# Substitutions in a nanobody against a nonstructural protein

The target is a nonstructural protein, or possibly one domain of it: MIYNVYAIDDLKTTYLSPALAPSHAAAIRDFKLAYAQPGTPLHECPEDFRLVLLGTYDNSNGKLSACELEVIFDGKNLNAGEDAR

The starting nanobody, numbered sequentially along its chain: QVQLVESGGGLVQAGGSLRLSCAASGRTSSIYAMGWFRQAPGKEREFVAAIRWSDGTTYYADSVKGRFTISRDNAKNTVYLQMNSLKPEDTAVYYCAASLVIGFFNWDEEMYQYWGQGTQVTVSS

All structures and binding outcomes here come from computation, not from experiment.

## 1. F104->L and W107->L

In the binder's CDR3 loop, F104 lies against target Y6, I8, A19, D30 and L51, while W107 rests on R29 and L33 of a target helix. The double mutant is predicted to associate far more readily than the starting design and becomes the template, the best design so far.

L104 touches only target D30, and L107 only R29. Shrinking these contacts does not explain the gain, and neither substitution can be credited alone.

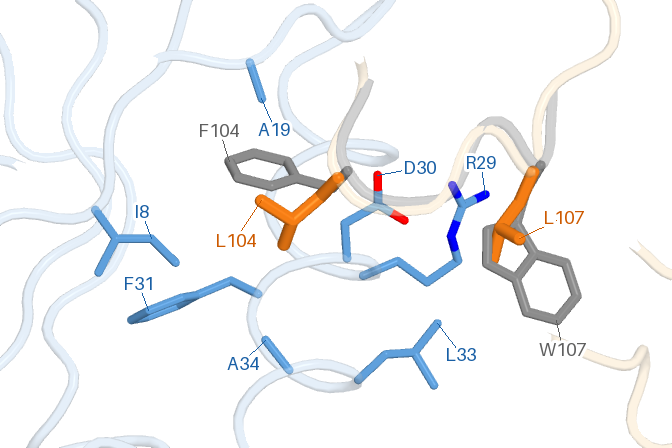
F104->L and W107->L near target I8, A19, R29, D30 and L33, with old side chains gray, new ones orange and target residues blue. Each close-up shows one of several predicted models, with close polar atoms joined by dashes; some don't hold up in repeat predictions, and the text doesn't count them.

## 2. F105->V and D108->E

Binder F105 covers D30, L33 and A34 on the target helix. Binder D108 touches target P22 and forms a salt bridge with R29, close to the like-charged D30. The substitutions leave the predicted hold far looser than the template's.

E108 keeps the salt bridge and reaches target A26, and binder L104 gains target A19. V105, however, loses target A34, so a short, branched side chain may cover the helix less well than a ring.

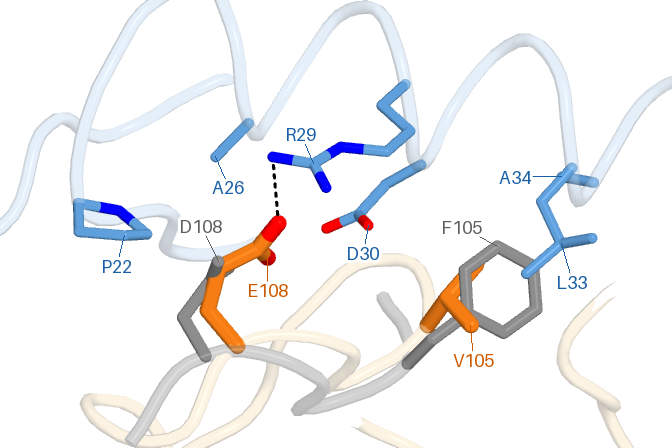
F105->V and D108->E beside target P22, A26, R29, D30, L33 and A34.

## 3. F105->I and L107->G

Binder F105 and L107 both rest on the target helix, the former on D30, L33 and A34, the latter on R29. The computed verdict is a greatly impaired binder.

The mutant has no reliable modelled placement, so its contacts are unknown. Losing the ring and the leucine side chain together plausibly removes too much nonpolar surface, and glycine may also loosen the loop.

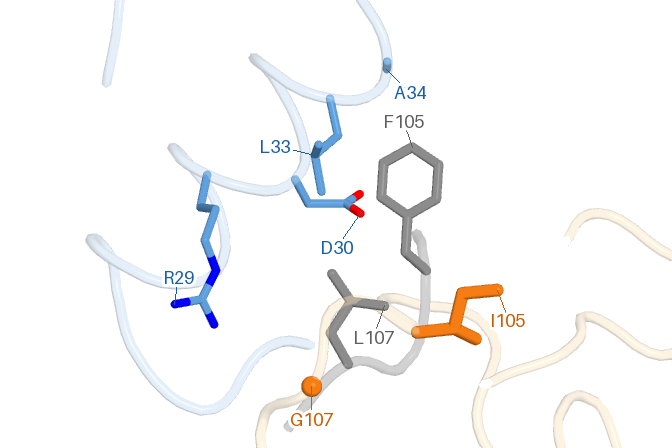
F105->I and L107->G with target R29, D30, L33 and A34.

## 4. I102->V and L107->N

Binder I102 makes a backbone-to-backbone hydrogen bond with L20 in a target strand, and binder L107 leans on target R29. In the prediction, this pair hurts binding badly.

V102 preserves the hydrogen bond, whereas N107 only grazes target R29, D30 and L33. A small polar amide may be a poor partner for the hydrocarbon stem of arginine, although the valine could share the blame.

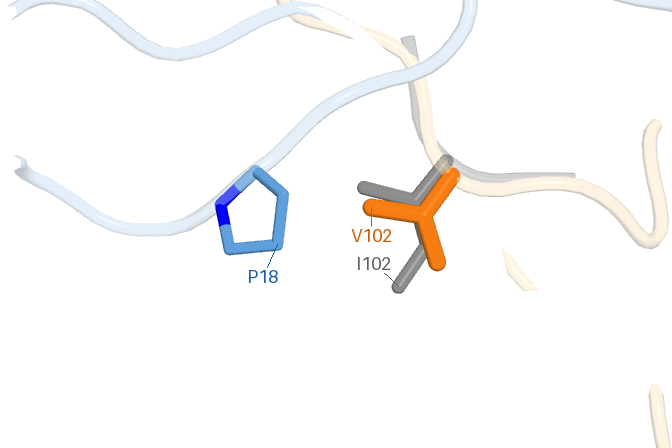
I102->V near target P18.

## 5. F105->V and L107->F

These substitutions replace the binder ring lying on target D30, L33 and A34 and the leucine lying on target R29. Introduced into the template, they are predicted to impair binding severely.

F107 touches target R29 and L33, and binder L104 picks up target A19, but V105 again misses A34. With mutant 2, this suggests that extra contacts nearby do not make up for the ring at 105.

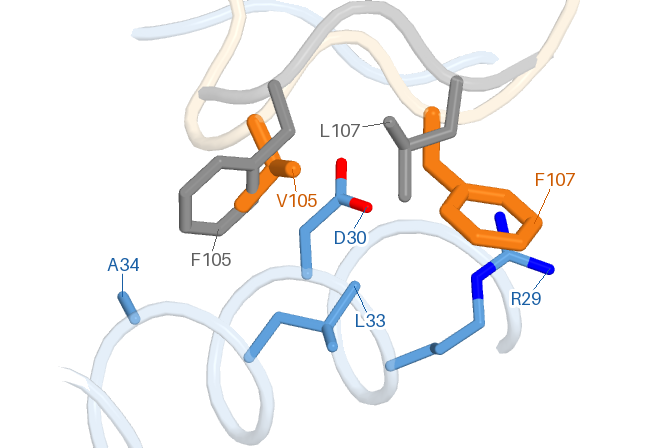
F105->V and L107->F against target R29, D30, L33 and A34.

## 6. E110->L and Q113->Y

Binder E110 contacts target M1 and P22 and makes a backbone hydrogen bond to Y3. Binder Q113 also hydrogen-bonds to target Y3. With both replaced, the binder is expected to hold the target far less firmly.

Its position on the target is uncertain. Leucine removes a charge and tyrosine is much bulkier than glutamine, so either may disturb the polar arrangement around target Y3.

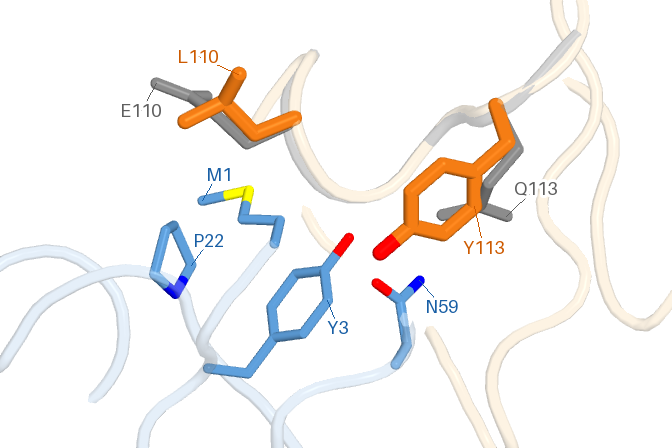
E110->L and Q113->Y, laid onto the earlier design's pose, near target M1, Y3, P22 and N59.

## 7. D108->Q and M111->L

Binder D108 pairs with target R29 and touches P22, while binder M111 sits against target Y3 and L20. The mutant is predicted to associate much less readily than the template.

L111 keeps the methionine's partners. Q108 touches target P22 and A26 but cannot form the salt bridge. Elsewhere, binder L107 shifts from target R29 to L33, binder V101 leaves target Y3, and binder I102 and L104 gain target A19. The lost charge pair is a likely cause, perhaps because it helps position the loop.

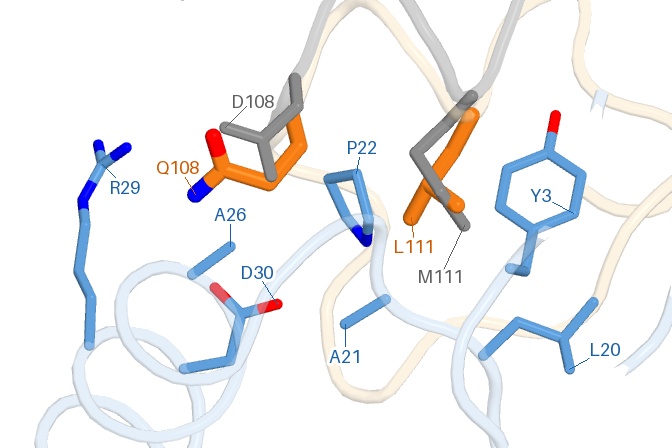
D108->Q and M111->L among target Y3, L20, P22, A26 and R29.

## 8. L107->R and D108->Y

Both original binder residues engage target R29, L107 through close contact and D108 through its charge. Replacing them leaves the modelled grip much weaker.

R107 lies on target L33 instead. Y108 touches target P22 and A26 and hydrogen-bonds to the backbone of A26, but the salt bridge is gone. Removing a negative charge and adding a positive one probably suits the neighborhood of target R29 poorly.

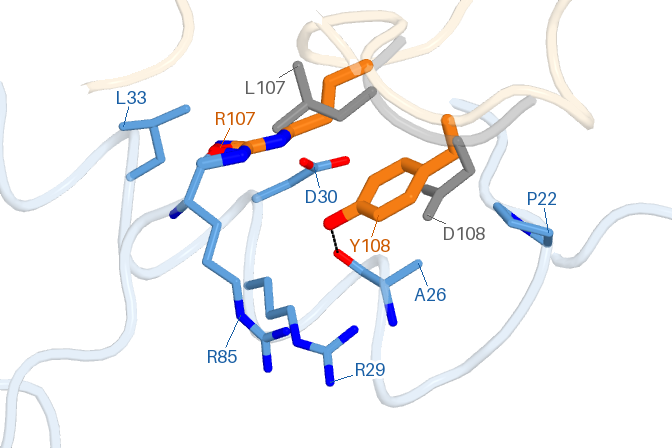
L107->R and D108->Y near target P22, A26, R29, D30 and L33.

## 9. V101->T and D108->G

Binder V101 nestles against Y3 and L20 in the target's strands, and binder D108 supplies the salt bridge to target R29. The predicted result is a much poorer binder.

No dependable pose emerges. Threonine keeps valine's shape but brings a hydroxyl to a largely nonpolar contact, and glycine discards the charge. Either could be costly.

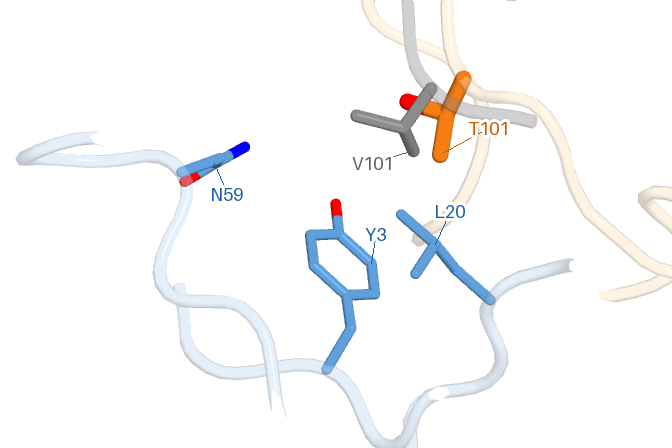
V101->T with target Y3, L20 and N59.

## 10. L104->E and E110->W

Binder L104 touches target D30, while binder E110 meets target M1, Y3 and P22. The calculation suggests that these substitutions do great harm to binding.

The model cannot place this mutant with confidence. Glutamate at 104 could be repelled by target D30, and tryptophan may be too large for the space beside target M1 and P22.

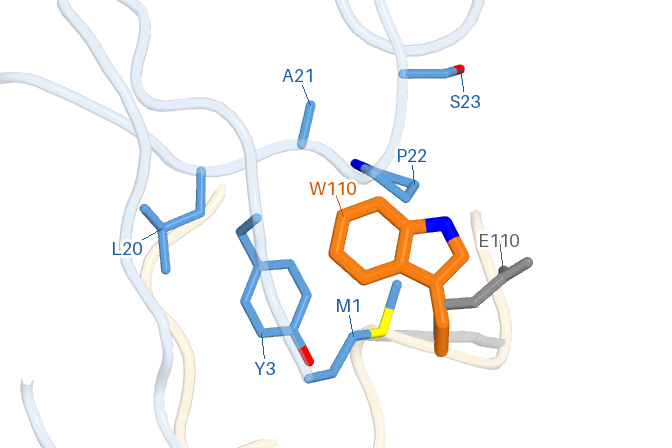
E110->W, laid onto the earlier design's pose, near target M1, Y3, L20 and P22.

## 11. V101->Q and D108->L

This mutant alters binder V101, which contacts target Y3 and L20, and binder D108, the charge partner of target R29. Together the substitutions are predicted to weaken binding sharply.

The bound arrangement is unresolved. As in mutant 9, a nonpolar contact turns polar while the salt bridge loses its acid, and the two possible costs cannot be separated.

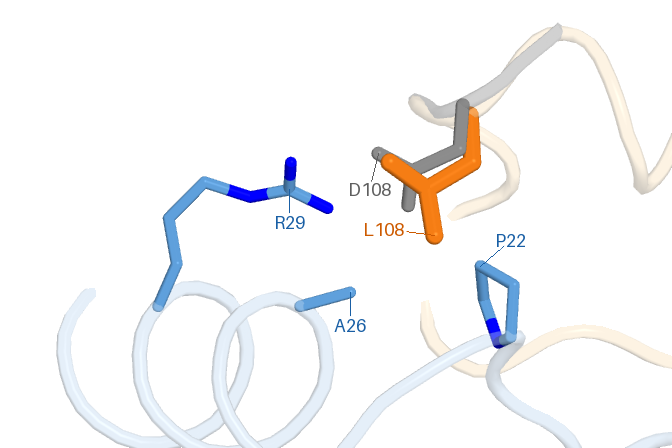
D108->L, laid onto the earlier design's pose, beside target P22, A26 and R29.

## 12. F105->Q and L107->K

Binder F105 and L107 present hydrocarbon surfaces to target R29, D30, L33 and A34. With glutamine and lysine there, the modelled binder holds on far less firmly.

No trustworthy complex is found. Glutamine is probably a poor cover for target L33 and A34, and lysine would bring a positive charge close to target R29.

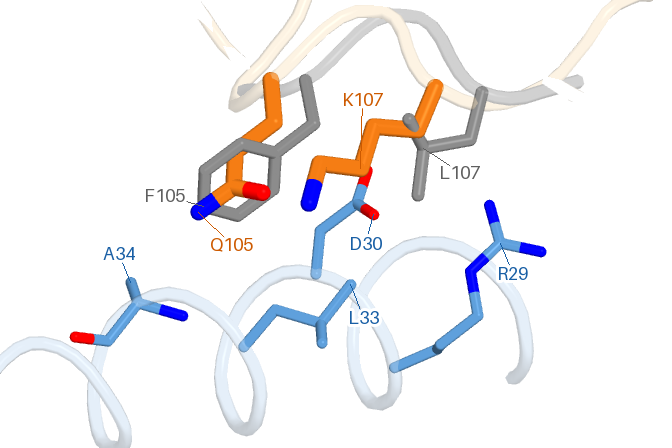
F105->Q and L107->K with target R29, D30, L33 and A34.

## 13. V101->L and G103->S

Binder V101 contacts target Y3 and L20, and binder G103 just brushes target A19 and L20. The mutant is predicted to associate less readily than the template.

Both new residues keep those partners, but binder Q113 loses its hydrogen bond to target Y3. The larger leucine may crowd that tyrosine, or serine may restrict a backbone shape that glycine allows.

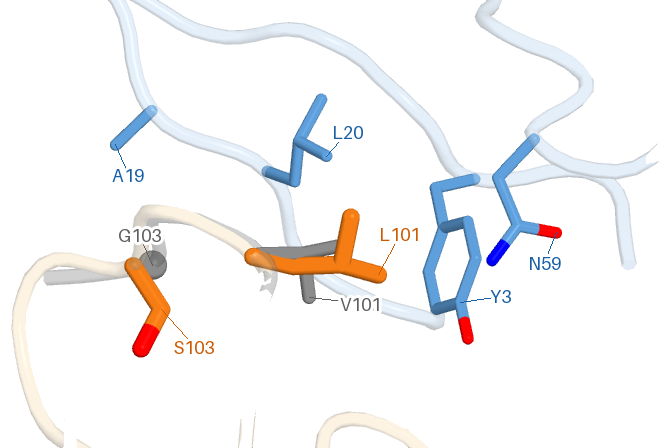
V101->L and G103->S near target Y3, A19, L20 and N59.

## 14. I102->R and L104->F

Binder I102 hydrogen-bonds to target L20 through the backbone, and binder L104 touches only target D30. The substitutions leave the predicted hold tighter, and this mutant becomes the template.

R102 retains the backbone bond, while the restored F104 again reaches target Y6, I8, A19, D30 and L51. Filling this mostly nonpolar patch is a plausible benefit, though the arginine may also contribute. Mutant 1 may therefore have gained through L107 and in spite of L104, but no mutant tests that alone.

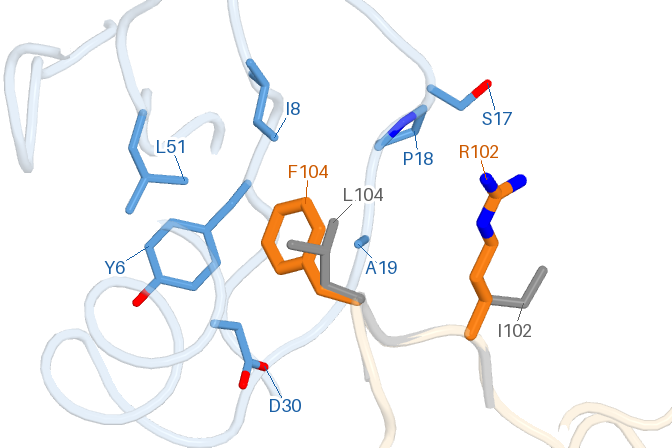
I102->R and L104->F with target Y6, I8, P18, A19, D30 and L51.

## 15. D108->E and E110->R

Binder D108 and E110 both touch target P22, with D108 also paired to target R29 and E110 meeting target M1 and Y3. Against the new template, the computed verdict is a far weaker binder.

Its docking is uncertain. Reversing the charge at 110 may upset this region, but the longer acid at 108 also appears in mutant 2 and cannot be assumed harmless.

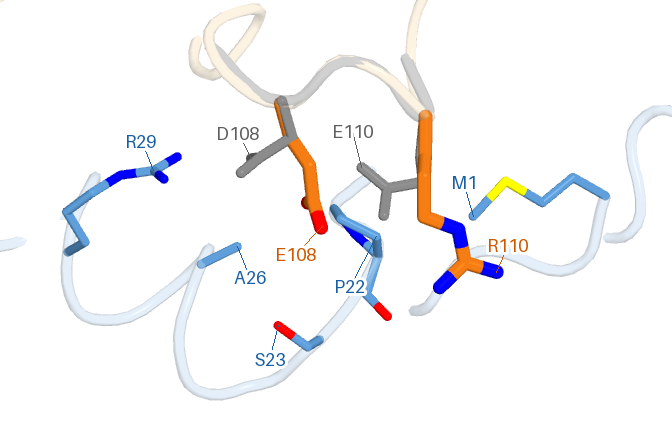
D108->E and E110->R, laid onto the earlier design's pose, near target M1, P22, A26 and R29.

## 16. F104->K and L107->N

Binder F104 occupies the patch around target Y6, I8, A19 and L51, and binder L107 rests on target R29. This pair is predicted to hurt binding greatly.

The model offers no credible placement. Lysine might pair with target D30, but burying its charge among nonpolar residues would probably be costly. Asparagine at 107 also accompanies the loss in mutant 4.

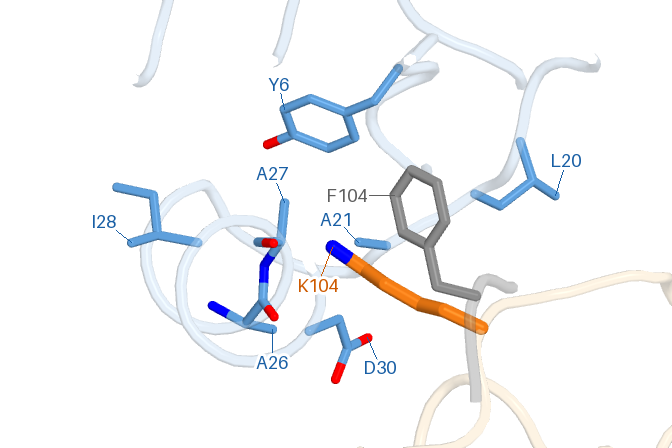
F104->K, laid onto the earlier design's pose, near target Y6, L20, A26 and D30.

## What the target wants from a binder

The best design overall is mutant 14: QVQLVESGGGLVQAGGSLRLSCAASGRTSSIYAMGWFRQAPGKEREFVAAIRWSDGTTYYADSVKGRFTISRDNAKNTVYLQMNSLKPEDTAVYYCAASLVRGFFNLDEEMYQYWGQGTQVTVSS

It differs from the start only by I102->R and W107->L. Its interface is modelled with confidence, and it is predicted to bind far better than the starting nanobody.

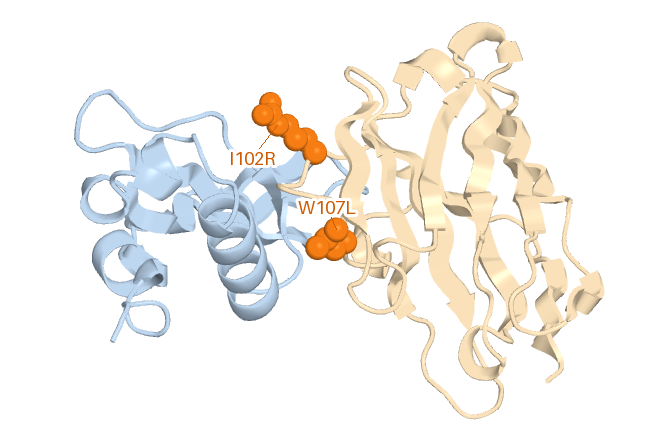
The final complex, with the target pale blue, the binder pale orange and side chains that differ from the start as orange spheres.

CDR3 carries the interface, and since every mutant combines substitutions, preferences at single positions remain inferences. The predictions favor phenylalanine at binder 104, filling the patch at target Y6, I8, A19 and L51, although leucine is tolerated. Against the target helix they favor phenylalanine at 105 over L33 and A34, with leucine at 107 and aspartate at 108 both engaging R29.

Along the target's strands, they favor compact, nonpolar V101 and flexible M111 on target Y3 and L20, with glycine kept at 103. Binder 102 bonds to target L20 through its backbone and accommodates arginine. Binder E110 and Q113 are best retained for their hydrogen bonds to target Y3.

The predictions disfavor charge at binder 104, smaller or polar residues at 105, and glycine, polar or positive residues at 107. They also argue against a polar residue at 101 and against giving up the acids at 108 and 110.